Q: On the surface of this bacterial glutathione S-transferase, one helix leucine is touched by both chains of an antibody Fv. What surrounds it, and what does each chain offer there?
Target: MIAPRLEDCVNDLCPITRRPVSPDALTYYKGKVVGFADRQARDTFLAAMLAFETAIQPPPEVRYSMPLKKRQKELEAA
Starting design, heavy and light chains: VH: EVQLQQSGAELVRPGASVKLSCKASGYTFTSAAMHWVKQTPVHGLEWIGAIVPEFNFAVYNQKFKGKATLTADISSTTAYMELRSLTSEDSAVYFCISYSPATGIDYWGQGTTLTVSS VL: DIVMTQSPSSLAVSAGEKVTLSCKSSQSLYYEELQQNLLAWYQQKPGLSPTLLIYWASNRHSGVPDRFTGSGSGTDFTLTITSVQAEDLAVYYCKQSISGFTFGGGTKLEIK

The predicted pose of the binder on its target:
Amino acid sequence: MIAPRLEDCVNDLCPITRRPVSPDALTYYKGKVVGFADRQARDTFLAAMLAFETAIQPPPEVRYSMPLKKRQKELEAA
Amino acid sequence: EVQLQQSGAELVRPGASVKLSCKASGYTFTSAAMHWVKQTPVHGLEWIGAIVPEFNFAVYNQKFKGKATLTADISSTTAYMELRSLTSEDSAVYFCISYSPATGIDYWGQGTTLTVSS
Amino acid sequence: DIVMTQSPSSLAVSAGEKVTLSCKSSQSLYYEELQQNLLAWYQQKPGLSPTLLIYWASNRHSGVPDRFTGSGSGTDFTLTITSVQAEDLAVYYCKQSISGFTFGGGTKLEIK
Repeated sequence: MIAPRLEDCVNDLCPITRRPVSPDALTYYKGKVVGFADRQARDTFLAAMLAFETAIQPPPEVRYSMPLKKRQKELEAA
Repeated sequence: EVQLQQSGAELVRPGASVKLSCKASGYTFTSAAMHWVKQTPVHGLEWIGAIVPEFNFAVYNQKFKGKATLTADISSTTAYMELRSLTSEDSAVYFCISYSPATGIDYWGQGTTLTVSS
Repeated sequence: DIVMTQSPSSLAVSAGEKVTLSCKSSQSLYYEELQQNLLAWYQQKPGLSPTLLIYWASNRHSGVPDRFTGSGSGTDFTLTITSVQAEDLAVYYCKQSISGFTFGGGTKLEIK
């Protein structure tokens, strides 16, 4: 595991607080180093990001393949 | 020391609503998500949903949409879960869980027992 | 949905024996942004809340004895207890946290 470095950081200002990025508050995101004003802002970002990614997952019934539709039809015919 | 203090046991009638609370201390409340989990002998541990207090953003297990509503009050560092239209199927122990992806560490409340009985 | 499958469902061993508990997920638990497997292990003693043993698949939480070891990656994970003690009587759960939480069905450990 490689620690993120400030020289690789893509942003100058924390997206949460709009204050300057701190070297103590870096993380990877989509293969890039992004930075925050403090560790609290970084941790808040990670909590929100993971929650949002969970929220946009497809519902359980969305990607049952064609078998789900076929299976539903079979149950109705029985 | 991180502590999650949950509200006391509840005995309620079918059709009612209940609001369970989870008071957090010992960490920055806005830096972690608060999750809620139901435990029963039949279904084990089931995830209900989570709230990110900083953004008032809640995400739910599809099974519990319409049953549970998650809220948080930053000023009192307290998370809430309201359960509506209660039935005997809602009888369970409910846990709040503070989880930070930044550390991978979580902390559990002591649990609240809800009994729904005629 | 991510399915978490634990085995065995229960076992009984003598104190001092080594046990190995299995947890398998239906999808990879590797989260690229954190470069970690978002898999945790918990111990739940009767009447108590679960307590965290292992996070990120292999990291021991503070205060957890060395005899508890987490290993594995991707979809296959293992909790090993190298010298079971009487106080280890509990149900052990694994949990994914990459998409909400999903817990395994648990493994009940009994001491003969």

A: That leucine is Leu50 of the target, with residues counted sequentially along each chain. Heavy Pro101, in the third heavy binding loop (CDR-H3), packs against it together with target Leu46 and Ala47. Light Tyr31, in CDR-L1, reaches it from the other side. Nearby, heavy Phe57 lies on target Ala51, Phe52 and Ala55, so much of the site is small and nonpolar, with polar residues such as Gln40, Asp43 and Thr44 at the heavy-chain edge. All structures here are models, and each outcome is a computed shift in binding rather than a measured one. Whether any of these designs truly binds is unknown.

Q: Trial 1 pairs heavy Pro101Val with light Ser99Asp. Pro101 packs on target Leu46, Ala47 and Leu50, while Ser99, in CDR-L3, only grazes Thr54 and Gln57. What follows?

A: A large predicted loss, so the baseline stays the starting design. Neither new side chain settles into a dependable modelled position. Valine is nonpolar like proline, so polarity alone does not account for a problem at 101; aspartate does bring a new charge at 99. The trial cannot say which replacement matters more.

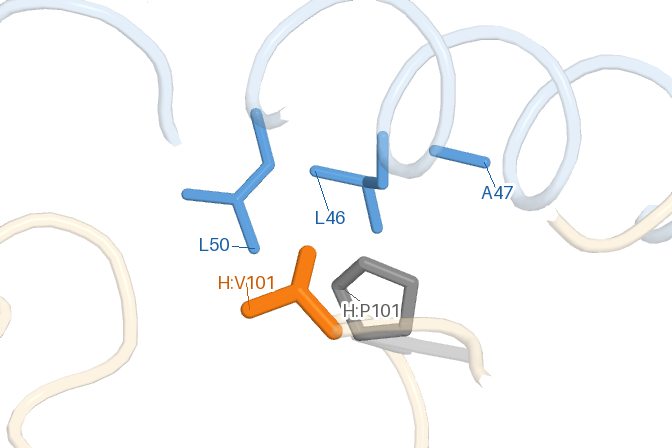
Heavy Pro101Val laid onto the earlier design's pose, with the old side chain in gray, the new one in orange and target Leu46, Ala47 and Leu50 in blue. Throughout, dashed lines are the polar contacts of just the one model drawn; some don't hold up in repeat predictions, and the text doesn't count them.

Q: Trial 2 is light Ile98Gly, also in CDR-L3. The isoleucine lightly touches target Leu50 and Thr54. Does the interface need it?

A: The replacement is predicted to be damaging, and the baseline is unchanged. The model gives no reliable placement for Gly98. A likely reason is the loss of a nonpolar side chain beside Leu50, since glycine has none to offer.

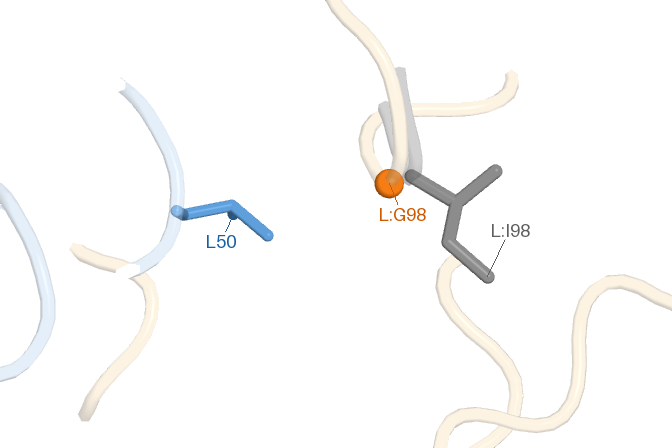
Light Ile98Gly beside target Leu50.

Q: Trial 3 joins heavy Thr30Tyr, in CDR-H1, with light Gln36Ile, in CDR-L1. Thr30 hydrogen-bonds to target Gln40, and its backbone does the same to Thr44. Gln36 has no steady contact with the target. How does the pair fare?

A: Binding is predicted to fall by a large margin, leaving the baseline as it was. The modelled positions of Tyr30 and Ile36 are both uncertain. Tyrosine is much bulkier than threonine, which may not suit a spot already in close polar contact, but the effect cannot be assigned to either replacement.

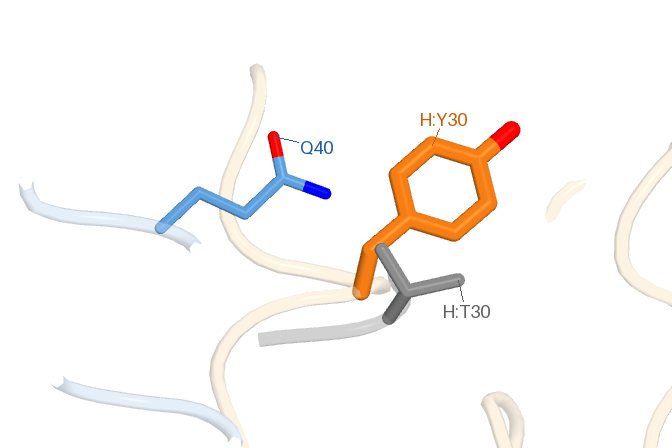
Heavy Thr30Tyr near target Gln40.

Q: Trial 4 takes light Gln36 alone, as Gln36Arg. The old residue makes no steady target contact. Does a positive charge matter here?

A: There is a predicted loss, and the design is not carried forward. Arg36 makes no steady contact with the target either, so the contacts leave the result unexplained.

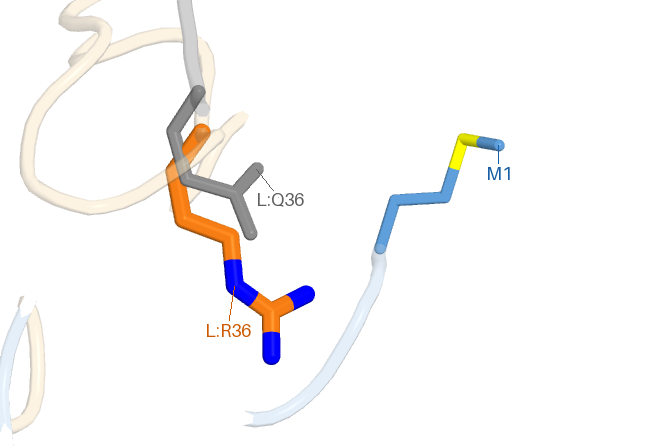
Light Gln36Arg, with target Met1 the nearest residue drawn.

Q: Trial 5 is heavy Ser31Arg in CDR-H1. Serine sits lightly against target Gln40, Asp43, Thr44 and Ala47. Could arginine use that aspartate?

A: It does in the model, yet the replacement is predicted to be damaging and the baseline holds. Arg31 forms a salt bridge with target Asp43 and packs on Arg39 and Gln40, but it also comes close to Arg42, which carries the same charge. Meanwhile heavy Phe57 loses its packing on Ala55. Repulsion from Arg42 may offset part of what the salt bridge offers.

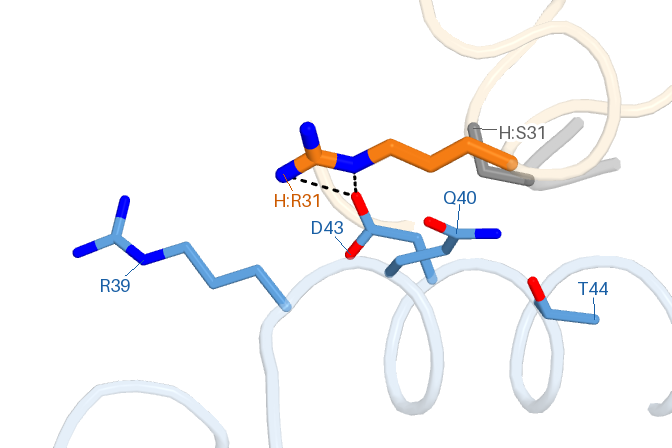
Heavy Ser31Arg among target Arg39, Gln40, Asp43 and Thr44.

Q: Trial 6 keeps to the same loop with heavy Thr28Ile and heavy Ser31Gly. Thr28 packs on target Gln40, and Ser31 makes the light contacts just described. What do the predictions say?

A: Another predicted loss; the starting design remains the baseline. No trustworthy position emerges for Ile28 or Gly31. Together the two replacements remove both hydroxyl groups from a polar edge of the site, a plausible cause, though their effects cannot be separated.

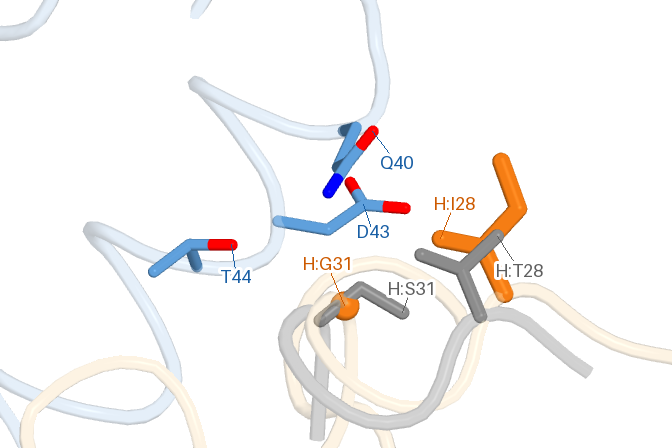
Heavy Thr28Ile and Ser31Gly near target Gln40, Asp43 and Thr44.

Q: Trial 7 combines heavy Val52Ala, in CDR-H2, with light Ser99Leu. Val52 packs on target Ala48, and Ser99 again only skims Thr54 and Gln57. Is less bulk on one side and more on the other acceptable?

A: The combination carries a large predicted loss and is dropped. Neither Ala52 nor Leu99 is placed with confidence. Alanine offers less nonpolar surface to Ala48, which may contribute, but the part played by Leu99 stays open.

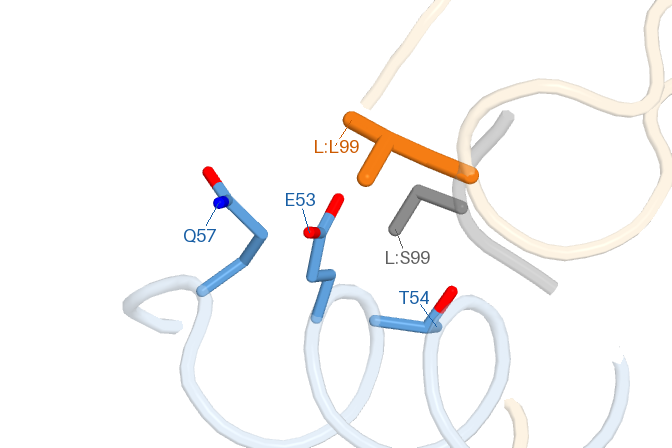
Light Ser99Leu near target Glu53, Thr54 and Gln57.

Q: Trial 8 is light Tyr31Leu. The tyrosine packs on target Met49, Leu50 and Glu53, and also hydrogen-bonds to Glu53. What becomes of the design without that aromatic ring and hydroxyl?

A: This replacement is predicted to be advantageous, and the design with Leu31 becomes the baseline. The new side chain keeps only the packing on Leu50, a match of nonpolar with nonpolar. In addition, light Glu33 no longer sits close to the like-charged target Glu53, and that relief may help explain the predicted gain.

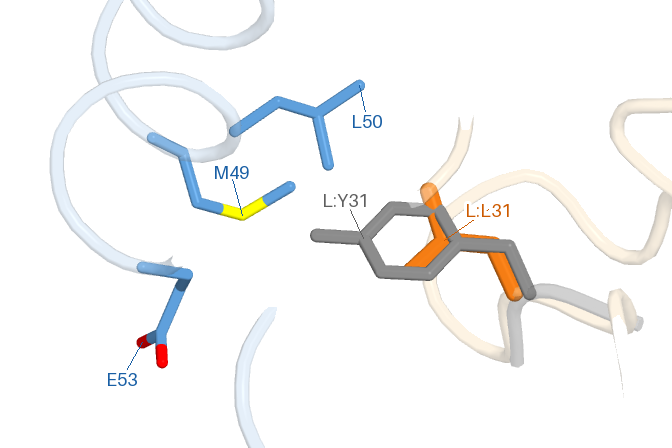
Light Tyr31Leu beside target Met49, Leu50 and Glu53.

Q: Trial 9 returns to light Gln36Arg, now with Leu31 in place. Gln36 still has no steady target contact. Does the new background alter the answer?

A: The predicted loss is now large, so the Leu31 design stays the baseline. Arg36 again finds no steady partner on the target, and nothing in the contacts explains the drop or its size.

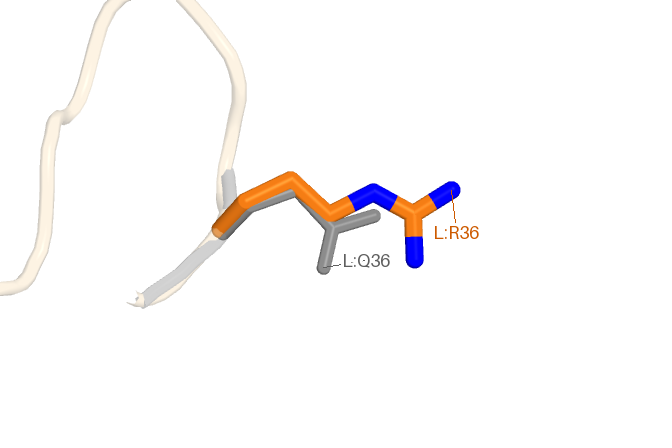
Light Gln36Arg in the Leu31 design, with no target residue close enough to be drawn.

Q: Trial 10 is light Leu34Phe, in CDR-L1. Leu34 packs on target Leu46. Would a larger nonpolar side chain serve as well?

A: Not according to the model, which gives a large predicted loss; the baseline is kept. Phe34 has no dependable placement. Both residues are nonpolar, so the added size of phenylalanine is the likelier difficulty.

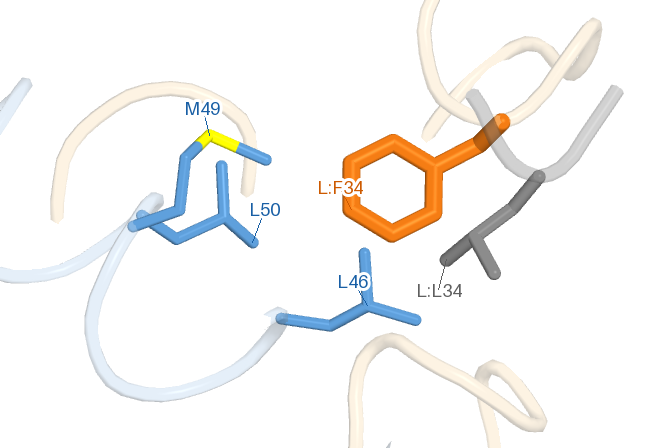
Light Leu34Phe near target Leu46, Met49 and Leu50.

Q: Trial 11 brings heavy Thr30Ala together with heavy Pro101Tyr. In this baseline Thr30 has its backbone hydrogen bond to target Thr44, and Pro101 packs on Leu46, Ala47 and Leu50. What is the outcome?

A: Both replacements together are predicted to be strongly damaging, and the baseline does not move. The modelled poses of Ala30 and Tyr101 are unreliable. Tyrosine is larger and more polar than proline, a possible mismatch with those nonpolar neighbours, but the trial does not isolate it from Thr30Ala.

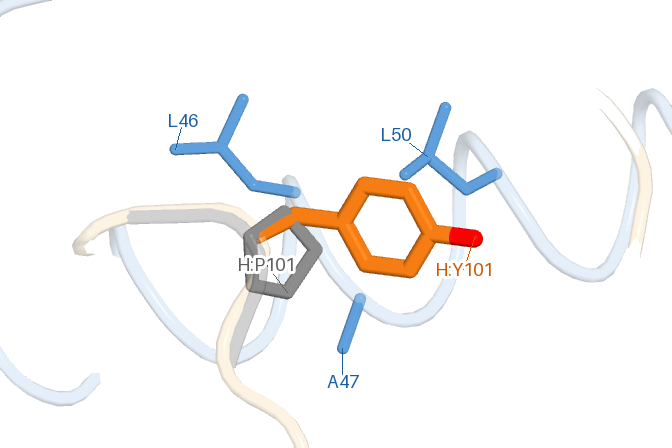
Heavy Pro101Tyr laid onto the earlier design's pose, with target Leu46, Ala47 and Leu50.

Q: Trial 12 pairs heavy Phe57Ile with heavy Ala102Leu. Phe57 packs on target Ala51, Phe52 and Ala55; Ala102, in CDR-H3, packs on Asp43. Can these side chains be exchanged for other nonpolar ones?

A: A large loss is predicted, and neither replacement is retained. Ile57 and Leu102 both lack a confident position. Isoleucine gives up the aromatic ring facing Phe52, and leucine adds nonpolar bulk beside a charged aspartate. Either could contribute, and the data do not choose between them.

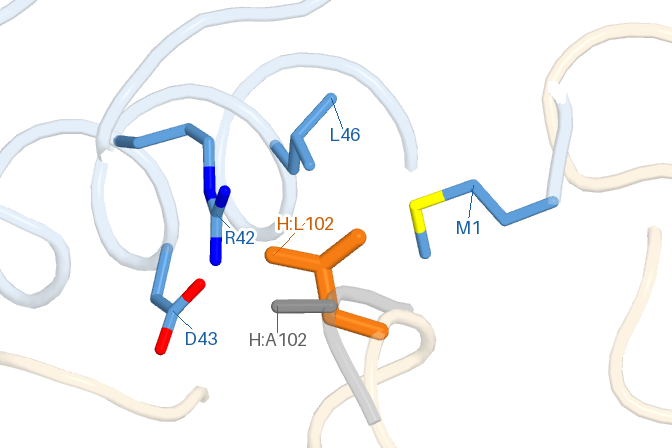
Heavy Ala102Leu near target Met1, Arg42, Asp43 and Leu46.

Q: Trial 13 is light Glu33Phe. Glu33 packs on target Tyr28, Tyr29 and Met49. Does an aromatic side chain belong beside those tyrosines?

A: The predicted loss is large, and Glu33 stays in the baseline. That is striking, because Phe33 packs widely, on target Thr27, Tyr29, Phe45, Leu46 and Met49. Nearby, light Gln35 gains packing on Met1 but loses its side-chain hydrogen bond to the backbone of Ile2. Losing the acid's charge and polarity may cost more than the added packing returns.

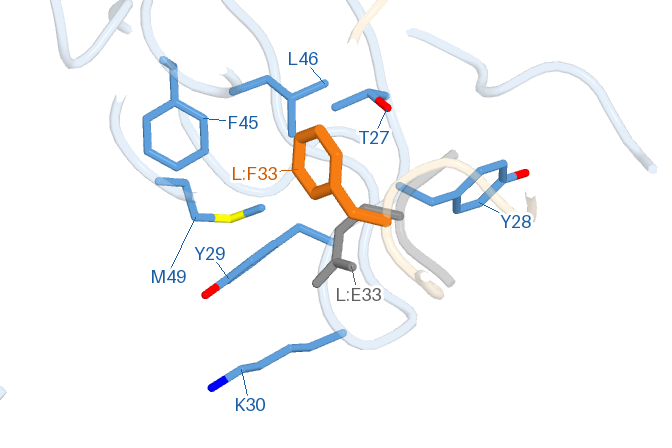
Light Glu33Phe among target Thr27, Tyr28, Tyr29, Lys30, Phe45, Leu46 and Met49.

Q: Trial 14 combines heavy Ser31Gln with light Gly100Asp. Ser31 rests lightly on target Gln40, Asp43, Thr44 and Ala47, while the backbone of Gly100, in CDR-L3, hydrogen-bonds to Thr54. How do they do?

A: They bring a large predicted loss, and the baseline carries on unchanged. The model is unsure where Gln31 and Asp100 sit. Asp100 adds a charged side chain where glycine had none, which may disturb a close backbone contact, but Gln31 could be responsible as well.

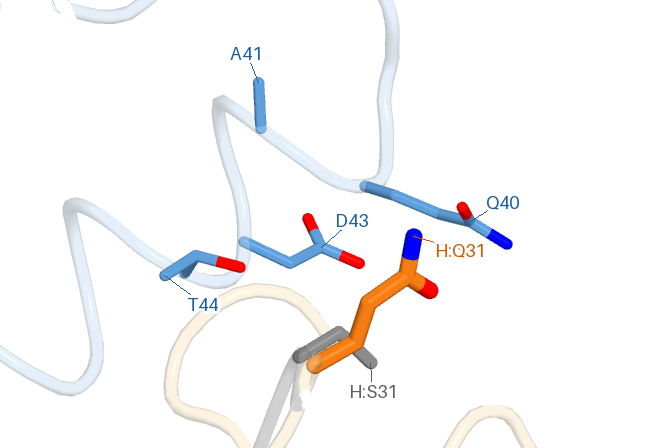
Heavy Ser31Gln laid onto the earlier design's pose, near target Gln40, Ala41, Asp43 and Thr44.

Q: Trial 15 is heavy Glu54Tyr, in CDR-H2. The glutamate packs on target Thr44. What does an uncharged aromatic residue do there?

A: It yields a predicted gain, so Tyr54 joins Leu31 in the baseline. Tyr54 keeps the packing on Thr44 and adds Ile16, where a large aromatic side chain probably suits a nonpolar neighbour better than a charged one does. Elsewhere, light Gln35 now packs on Met1, and light Ser99 hydrogen-bonds to Thr54.

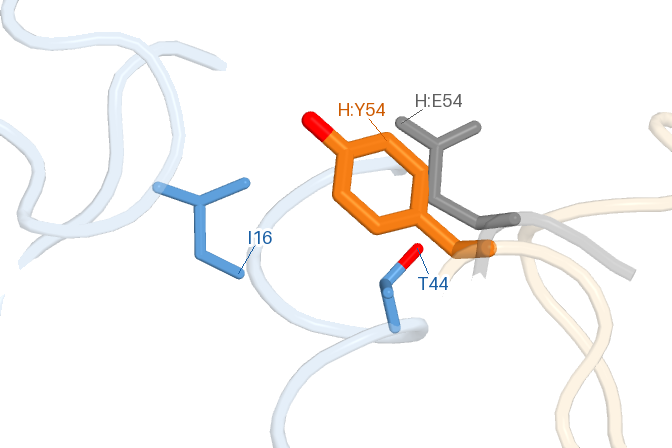
Heavy Glu54Tyr with target Ile16 and Thr44.

Q: Trial 16 joins light Glu33Asp with light Ser99Ile. Glu33 packs on target Tyr28, Tyr29 and Met49, and Ser99 now has its hydrogen bond to Thr54. Does a shorter acid, alongside a nonpolar residue at 99, hold up?

A: The pair is predicted to be advantageous and enters the baseline. Asp33 keeps its packing on Tyr28 and Tyr29, and its side chain hydrogen-bonds to the backbone of Lys30 and Gly31. Ile99 trades its predecessor's hydrogen bond for packing on Thr54 and Gln57, while light Leu31 loses its packing on Leu50. The new hydrogen bonds are a likely source of the gain, but Ile99 may share in it.

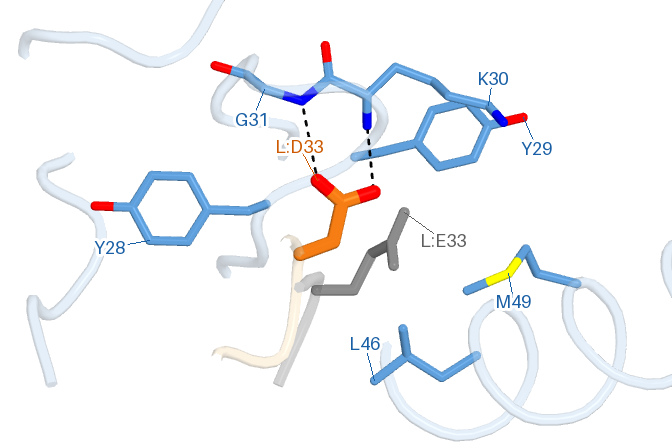
Light Glu33Asp with target Tyr28, Tyr29, Lys30, Gly31, Leu46 and Met49.

Q: Which design stands at the end?

A: The best is the one from trial 16, carrying light Tyr31Leu, heavy Glu54Tyr, light Glu33Asp and light Ser99Ile. Its predicted gain over the starting design is large, and its modelled interface is confident.
Final design, heavy and light chains: VH: EVQLQQSGAELVRPGASVKLSCKASGYTFTSAAMHWVKQTPVHGLEWIGAIVPYFNFAVYNQKFKGKATLTADISSTTAYMELRSLTSEDSAVYFCISYSPATGIDYWGQGTTLTVSS VL: DIVMTQSPSSLAVSAGEKVTLSCKSSQSLYLEDLQQNLLAWYQQKPGLSPTLLIYWASNRHSGVPDRFTGSGSGTDFTLTITSVQAEDLAVYYCKQSIIGFTFGGGTKLEIK

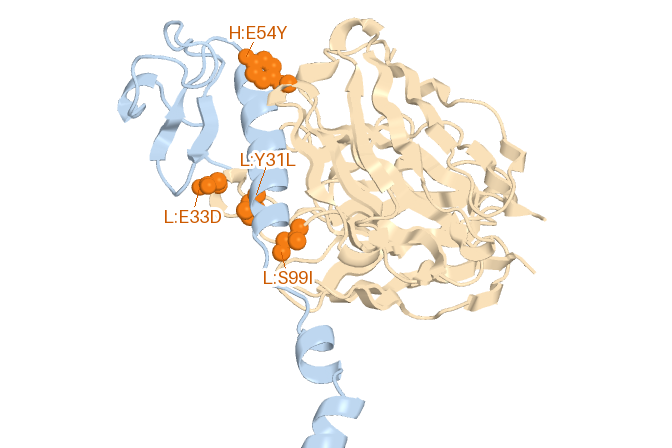
The whole final complex, with the target in pale blue, the antibody in pale orange and the side chains that differ from the start as orange spheres.

Q: What, then, does this target want from a binder?

A: The predictions favor a nonpolar heavy-chain core that fits the helix closely. Heavy Val52, Phe55, Phe57 and Val59 cover its alanines, and Pro101 sits over Leu46, Ala47 and Leu50. Replacements at 52, 57 and 101 came with predicted losses, though always in company, while 55 and 59 were never varied. At heavy 54, an aromatic residue that reaches Ile16 is favored over an acid.

At the polar edge, small heavy residues look safest. Ser31 outranks arginine even with a salt bridge to Asp43, and Thr30 did poorly as tyrosine or alanine, each time alongside another replacement.

On the light chain, leucine is favored at 31 and 34, and phenylalanine at 34 is one to avoid. Position 33 calls for an acid: phenylalanine packs broadly there and still loses, while aspartate, tested only with Ile99, reaches the backbone of Lys30 and Gly31. Ile98 is worth keeping, and so is Gly100, with less certainty. Position 99 is unsettled, since isoleucine appears in a favored pair but leucine and aspartate in disfavored ones. Arginine at 36 is best avoided, for reasons the contacts do not show. More broadly, added contact or charge is no assurance of a predicted gain; the fit to each neighbour seems to matter more.